# A nanobody against a DNA polymerase beta-like N-terminal domain

This site poses the problem of covering exposed hydrocarbon on helices and loops while accommodating the polar and charged groups around it. The target is a DNA polymerase beta-like N-terminal domain-containing protein from Planctomycetota, and the binder is a nanobody. All structures and binding effects here are computed, not observed.

Target: MDNRTIAYRLLEVAHSLEAEHASLYRIQAYRRAAQTVLGLDQPVEAIVALSGRKTLKELPGIGPKLSVKIEKLVRTGEIATLVVGG

Starting binder: QVQLVESGGSLVQPGGSLRLSCAASGRSSLGSLNGWFRQAPGKEREFVAAIDSSDGTINYADSAKGRFTLSRDNTKNTVYLQMNSLKPDDTAVYYCAAILVTTTGGRTTFRIYWGQGTQVTVSS

Predicted complex (target, then binder):
Amino acid sequence: MDNRTIAYRLLEVAHSLEAEHASLYRIQAYRRAAQTVLGLDQPVEAIVALSGRKTLKELPGIGPKLSVKIEKLVRTGEIATLVVGG
Amino acid sequence: QVQLVESGGSLVQPGGSLRLSCAASGRSSLGSLNGWFRQAPGKEREFVAAIDSSDGTINYADSAKGRFTLSRDNTKNTVYLQMNSLKPDDTAVYYCAAILVTTTGGRTTFRIYWGQGTQVTVSS
Repeated sequence: MDNRTIAYRLLEVAHSLEAEHASLYRIQAYRRAAQTVLGLDQPVEAIVALSGRKTLKELPGIGPKLSVKIEKLVRTGEIATLVVGG
Repeated sequence: QVQLVESGGSLVQPGGSLRLSCAASGRSSLGSLNGWFRQAPGKEREFVAAIDSSDGTINYADSAKGRFTLSRDNTKNTVYLQMNSLKPDDTAVYYCAAILVTTTGGRTTFRIYWGQGTQVTVSS
């Protein structure tokens, strides 16, 4: 899964959160993480494969919670597109 | 600062086996951080197998599970990819990779080192 696809999937979650009137803080967290992913000069898939969440969770805009979601997305292709009721 | 050299790529028949090697030089502590990626003509580079430096877990892409085995020799800073039951779809340039992660003052930086690649061709 390339970085453009990962970022697009994160933006899909942000869009779903916006449609469900989630907090702006949560919406912006996914938008900021997508921007970070697009700005990387190395594949997120390689970062995850070689160092797991250790490196990922320390990137700008990617905290512990989002690092779990991004790792799962990269390894399985799945990320929740809705906040509640999944 | 880190150099990775792949070897062992060859032409093999379908159903055959091949062992790739990746030797690292420069930083001796990188021996546990190596993984394998591949790129077929007209496709993006894709993950094959790696050792996760954070917990030592070995992970395989779905296409590799049950057929490929990653192993390492920490005393030689070398990782191996044993490839069995090879298929034409496994034809690609195989790259090894290593990540160097540094955390200073609460800030994490990283760099991924890539080898030059070794060609694997599966054809009759």

Numbering is sequential along each chain, not by an antibody scheme. Each variant edits the template, the best binder so far.

## CDR2 and the surface around target L50

With N59H in CDR2, predicted binding comes out about equal to the template's. The asparagine only grazes target R75, whereas the histidine ring rests against it. The extra contact appears to add little, and N59 stays.

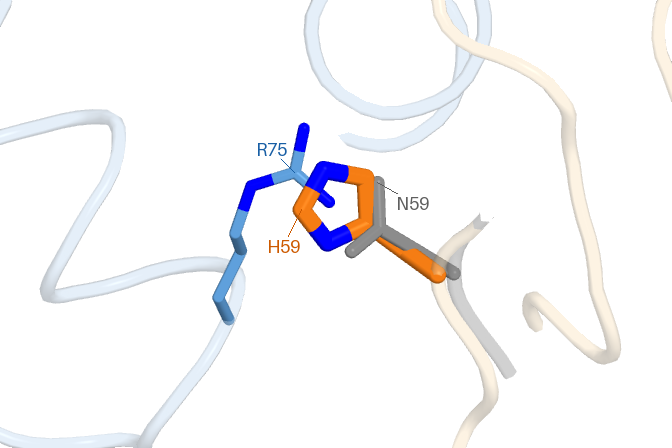
N59H beside target R75, with the old side chain in gray, the new one in orange and target residues in blue. Each close-up shows one of several predicted models, with close polar atoms joined by dashes; only those that persist from model to model count as bonds in the text.

The I99Y variant, edited in CDR3, is predicted to lose much of its affinity. I99 sits against target L50 and S51, but with tyrosine no reliable binding arrangement emerges. The ring may be too large for this space.

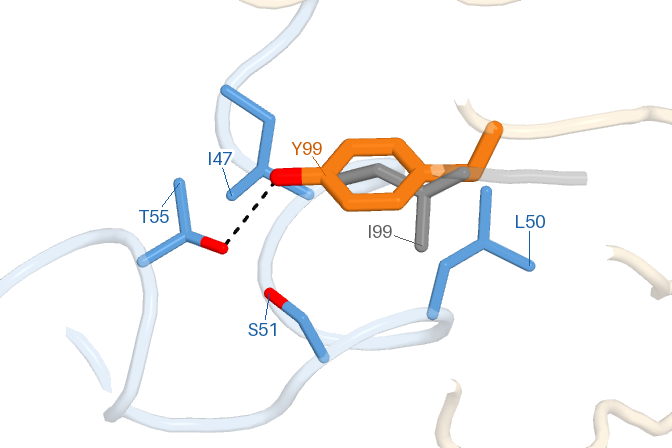
I99Y with target I47, L50, S51 and T55.

For G35R/D52Y, in CDR1 and CDR2, the computed call is strongly unfavorable. In the template, G35 lies just within reach of target L50, while D52 hydrogen-bonds to the target's G52 backbone and forms a salt bridge with its R75. The variant cannot be placed with confidence. Crowding by arginine or loss of the carboxylate could each be responsible.

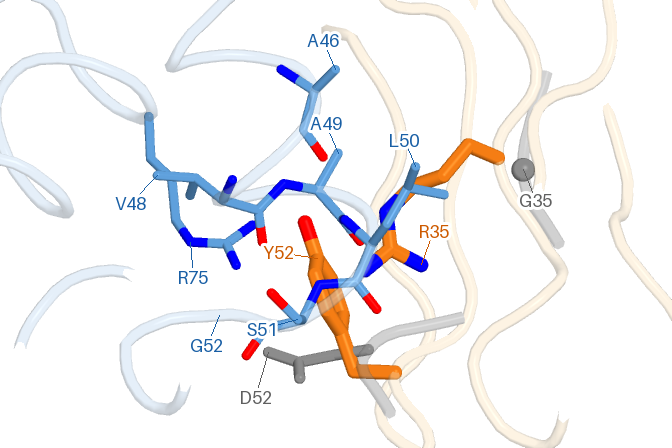
G35R/D52Y laid onto the earlier pose, near target A49, L50, G52 and R75.

The binder with S53H/I99H should bind far less avidly than the template. S53 in CDR2 hydrogen-bonds to the backbone of target L50, and I99 covers the same leucine. With two bulkier, polar rings here, the model finds no convincing complex, and their effects cannot be separated.

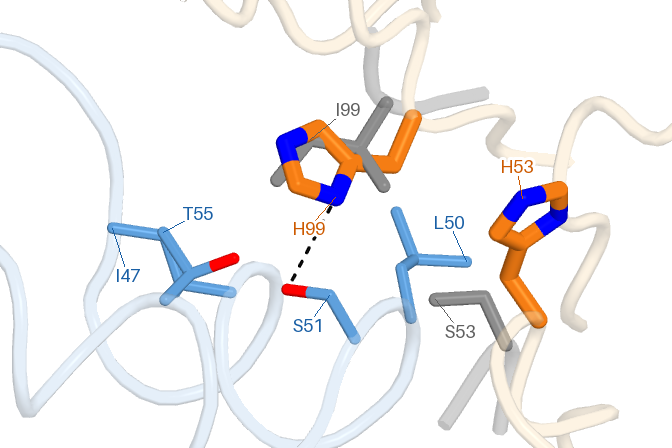
S53H/I99H with target I47, L50, S51 and T55.

The predicted interaction suffers badly with I99T. Threonine keeps isoleucine's branching but is shorter and carries a hydroxyl, and the contact with target L50 and S51 gives way to an uncertain pose. Together with I99Y, this suggests that the position needs a compact, nonpolar side chain. The starting binder remains the template.

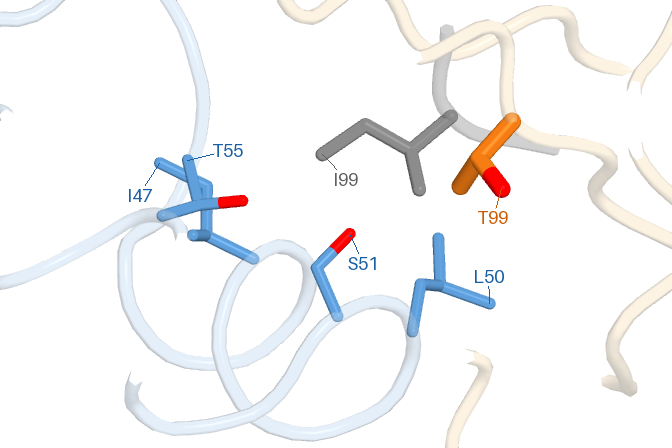
I99T with target I47, L50, S51 and T55.

## CDR3 and its neighbors along target I47 to P60

With F110I in CDR3, modelled binding comes out stronger than the template's. Phenylalanine touches target Q42, I47, T55 and L59, and isoleucine keeps all but Q42. Binder A97, I99 and V101 gain contacts with target L50, I47 and T55 respectively, although framework W114 loses its hydrogen bond to target Q42. The smaller side chain may let the whole loop settle closer. F110I enters the template.

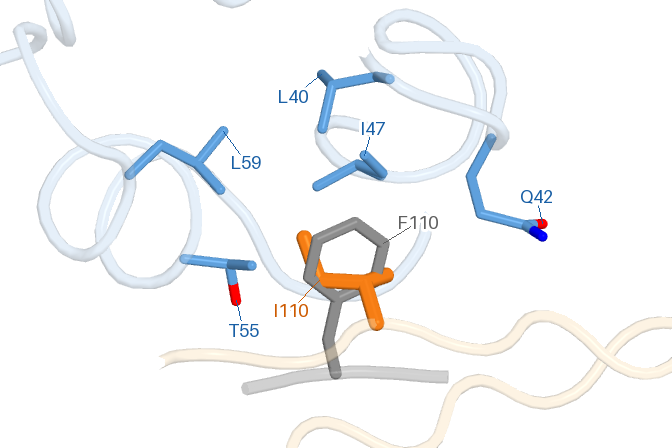
F110I among target L40, Q42, I47, T55 and L59.

The S53V variant is expected to keep roughly the template's affinity. Valine retains the backbone-to-backbone hydrogen bond with target L50, gives up serine's other bond to that residue and leans on target S51. The exchange looks even, suggesting that the hydroxyl is dispensable. S53 stays.

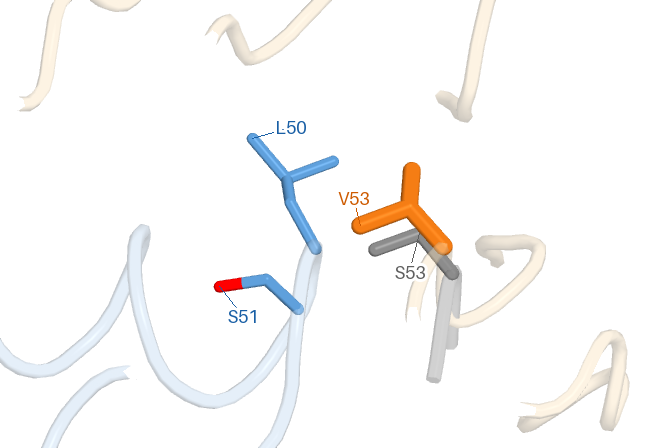
S53V beside target L50 and S51.

For T108N in CDR3, the computed call is favorable. Threonine simply rests on target E58, while asparagine hydrogen-bonds to its backbone, plausibly because the amide reaches farther. Binder V101 also meets E58, and binder D55 gains a salt bridge with target K54. These gains seem to outweigh the loss of a backbone hydrogen bond from binder I112 to target Q42 and of binder W114's contact with target A46. T108N is carried forward.

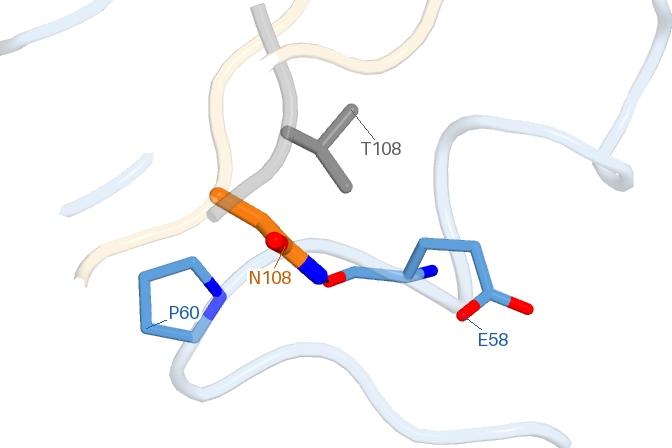
T108N near target E58 and P60.

The binder with G35N/T109V should bind much less avidly than the template. G35 only brushes target L50, as T109 in CDR3 does target L40 and L59, yet the variant has no dependable pose. Glycine may leave room that the target needs, but this pair does not isolate that effect.

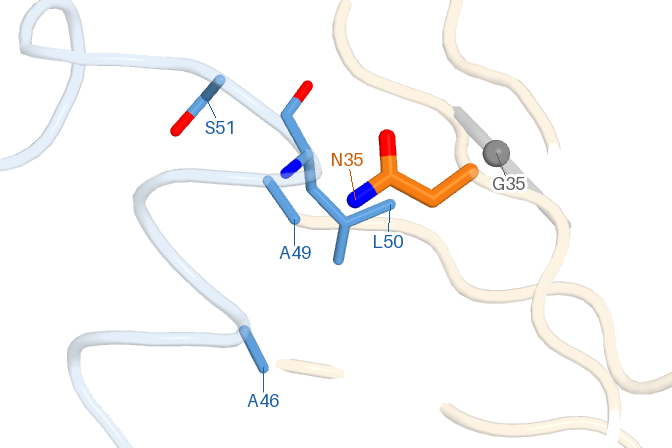
G35N laid onto the earlier pose, near target A46, A49, L50 and S51.

The predicted interaction suffers with I99V. Isoleucine now contacts target I47, L50 and S51; valine keeps L50 and picks up T55 but leaves the other two. Binder D52 gains contact with target K54. Being nonpolar, valine may preserve the arrangement better than threonine did while filling the space less fully than isoleucine. The template keeps I99.

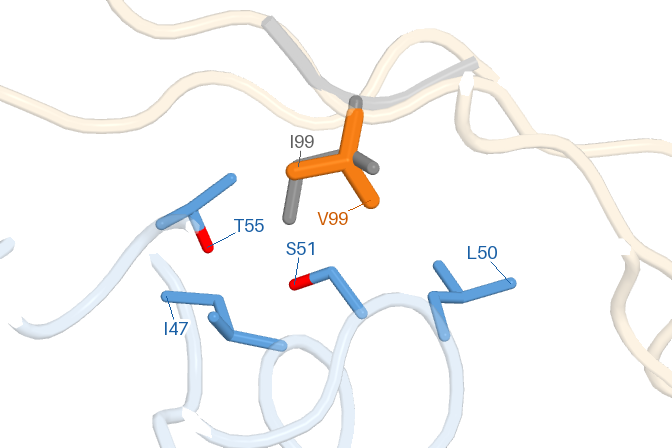
I99V with target I47, L50, S51 and T55.

With R107E/I110Y, both in CDR3, modelled binding comes out far weaker. R107 lies against target P60, whereas glutamate finds no lasting partner. Tyrosine keeps target I47 and T55 and reaches Q42, but loses isoleucine's contacts with L56 and L59. The binder shifts: its F37 and A50 leave target L50, its D52 loses a salt bridge to target K54, and its E44 approaches the like-charged target D2. Either edit could drive this.

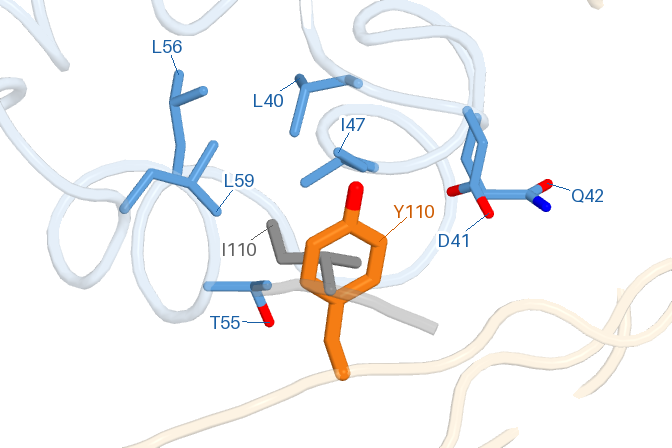
I110Y among target Q42, I47, T55, L56 and L59.

The I110W variant is predicted to lose affinity sharply. Tryptophan still touches target I47, T55 and L59 but misses L56, and the binder again moves. Its N34 gains contact with target L50, but its F37 and A50 lose theirs, and its L33 leaves target S51. Bulk at position 110 seems to pry other parts of the interface apart.

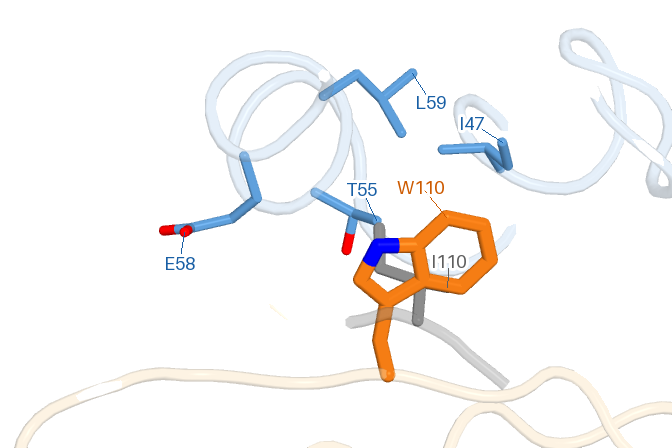
I110W near target I47, T55, E58 and L59, with the old binder laid onto the new pose.

For G35E/I112Y, the computed call is strongly unfavorable. I112 in CDR3 covers target Q42, A46 and L50, with G35 just beside that leucine. The variant yields no credible complex. A carboxylate against hydrocarbon or an oversized ring could explain this. The template still carries only T108N/F110I.

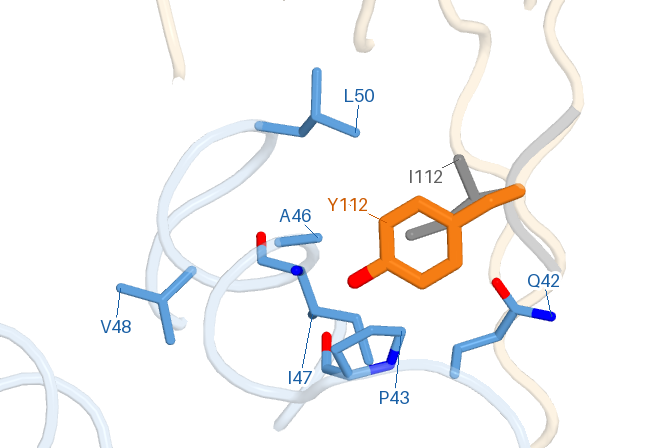
I112Y laid onto the earlier pose, near target Q42, A46, I47 and L50.

## CDR1 and CDR3 around target T55

The binder with L33Y/I99V should bind more avidly than the template. L33 in CDR1 touches only target S51, while tyrosine extends across S51, K54 and T55. V99 again trades target I47 and S51 for T55, and binder I112 loses target L50. Since I99V alone was unfavorable on this same template, the gain probably comes from tyrosine's broad face, alone or in cooperation with valine. Both edits are carried forward.

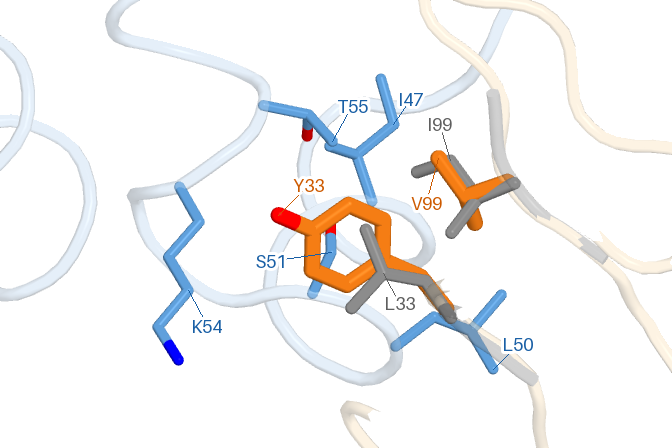
L33Y/I99V with target I47, L50, S51, K54 and T55.

The predicted interaction suffers with I110N. Asparagine keeps target T55 and hydrogen-bonds to E58, but abandons I47, L56 and L59. Binder Y33 and V101 also lose T55, and V101 loses E58, although binder I112 and W114 regain target L50 and A46. The new hydrogen bond apparently cannot repay the lost hydrophobic contact. I110 stays.

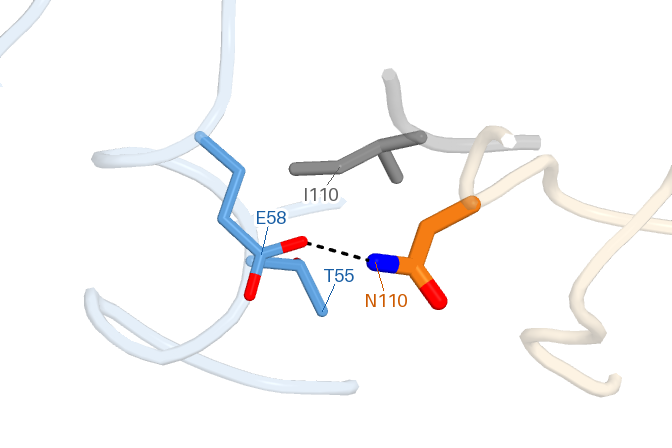
I110N beside target T55 and E58, with the old binder laid onto the new pose.

With T109V, modelled binding comes out weaker than the template's. Threonine skims target L40 and L59, and valine skims only L59. Such faint contacts do not explain the loss. T109 stays.

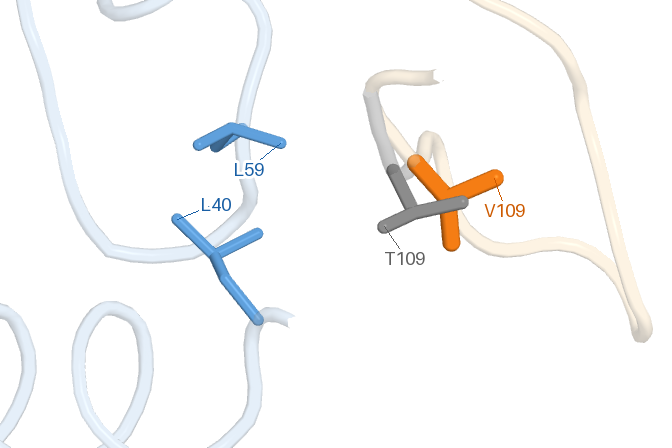
T109V near target L40 and L59.

## What the target wants

The best design carries L33Y/I99V/T108N/F110I. It has a confidently modelled interface and is predicted to bind far better than the starting binder.

Final binder: QVQLVESGGSLVQPGGSLRLSCAASGRSSLGSYNGWFRQAPGKEREFVAAIDSSDGTINYADSAKGRFTLSRDNTKNTVYLQMNSLKPDDTAVYYCAAVLVTTTGGRNTIRIYWGQGTQVTVSS

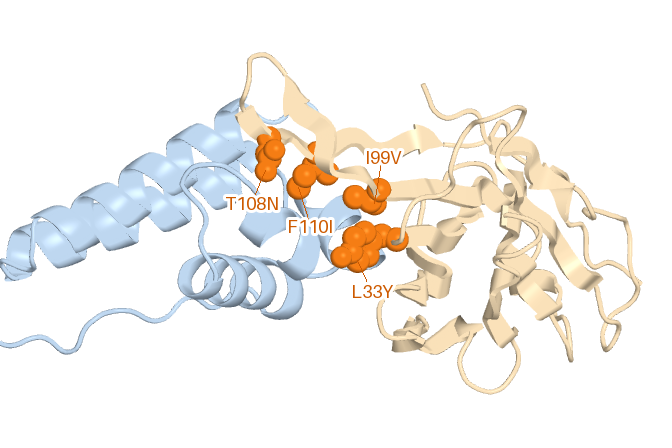
The whole final complex, with the target in pale blue, the binder in pale orange and side chains that differ from the start as orange spheres.

The predictions favor compact, nonpolar side chains at the center of the interface. Binder position 110 does best with isoleucine against target I47, T55, L56 and L59. Position 99 suits isoleucine, or valine when paired with Y33, over target L50. Binder F37, A50 and A97 also surround that leucine, while binder I112 covers target Q42, A46 and I47.

Toward the edge, the models favor tyrosine at binder position 33 across target S51, K54 and T55, and asparagine at 108 for the backbone of target E58. In the final model, binder D52 and D55 both pair their negative charges with target K54.

The predictions argue against aromatic or polar residues at binder positions 99 and 110, and against valine at 109. Keeping G35 is also prudent: every replacement fared much worse in the models, though each came with a second edit.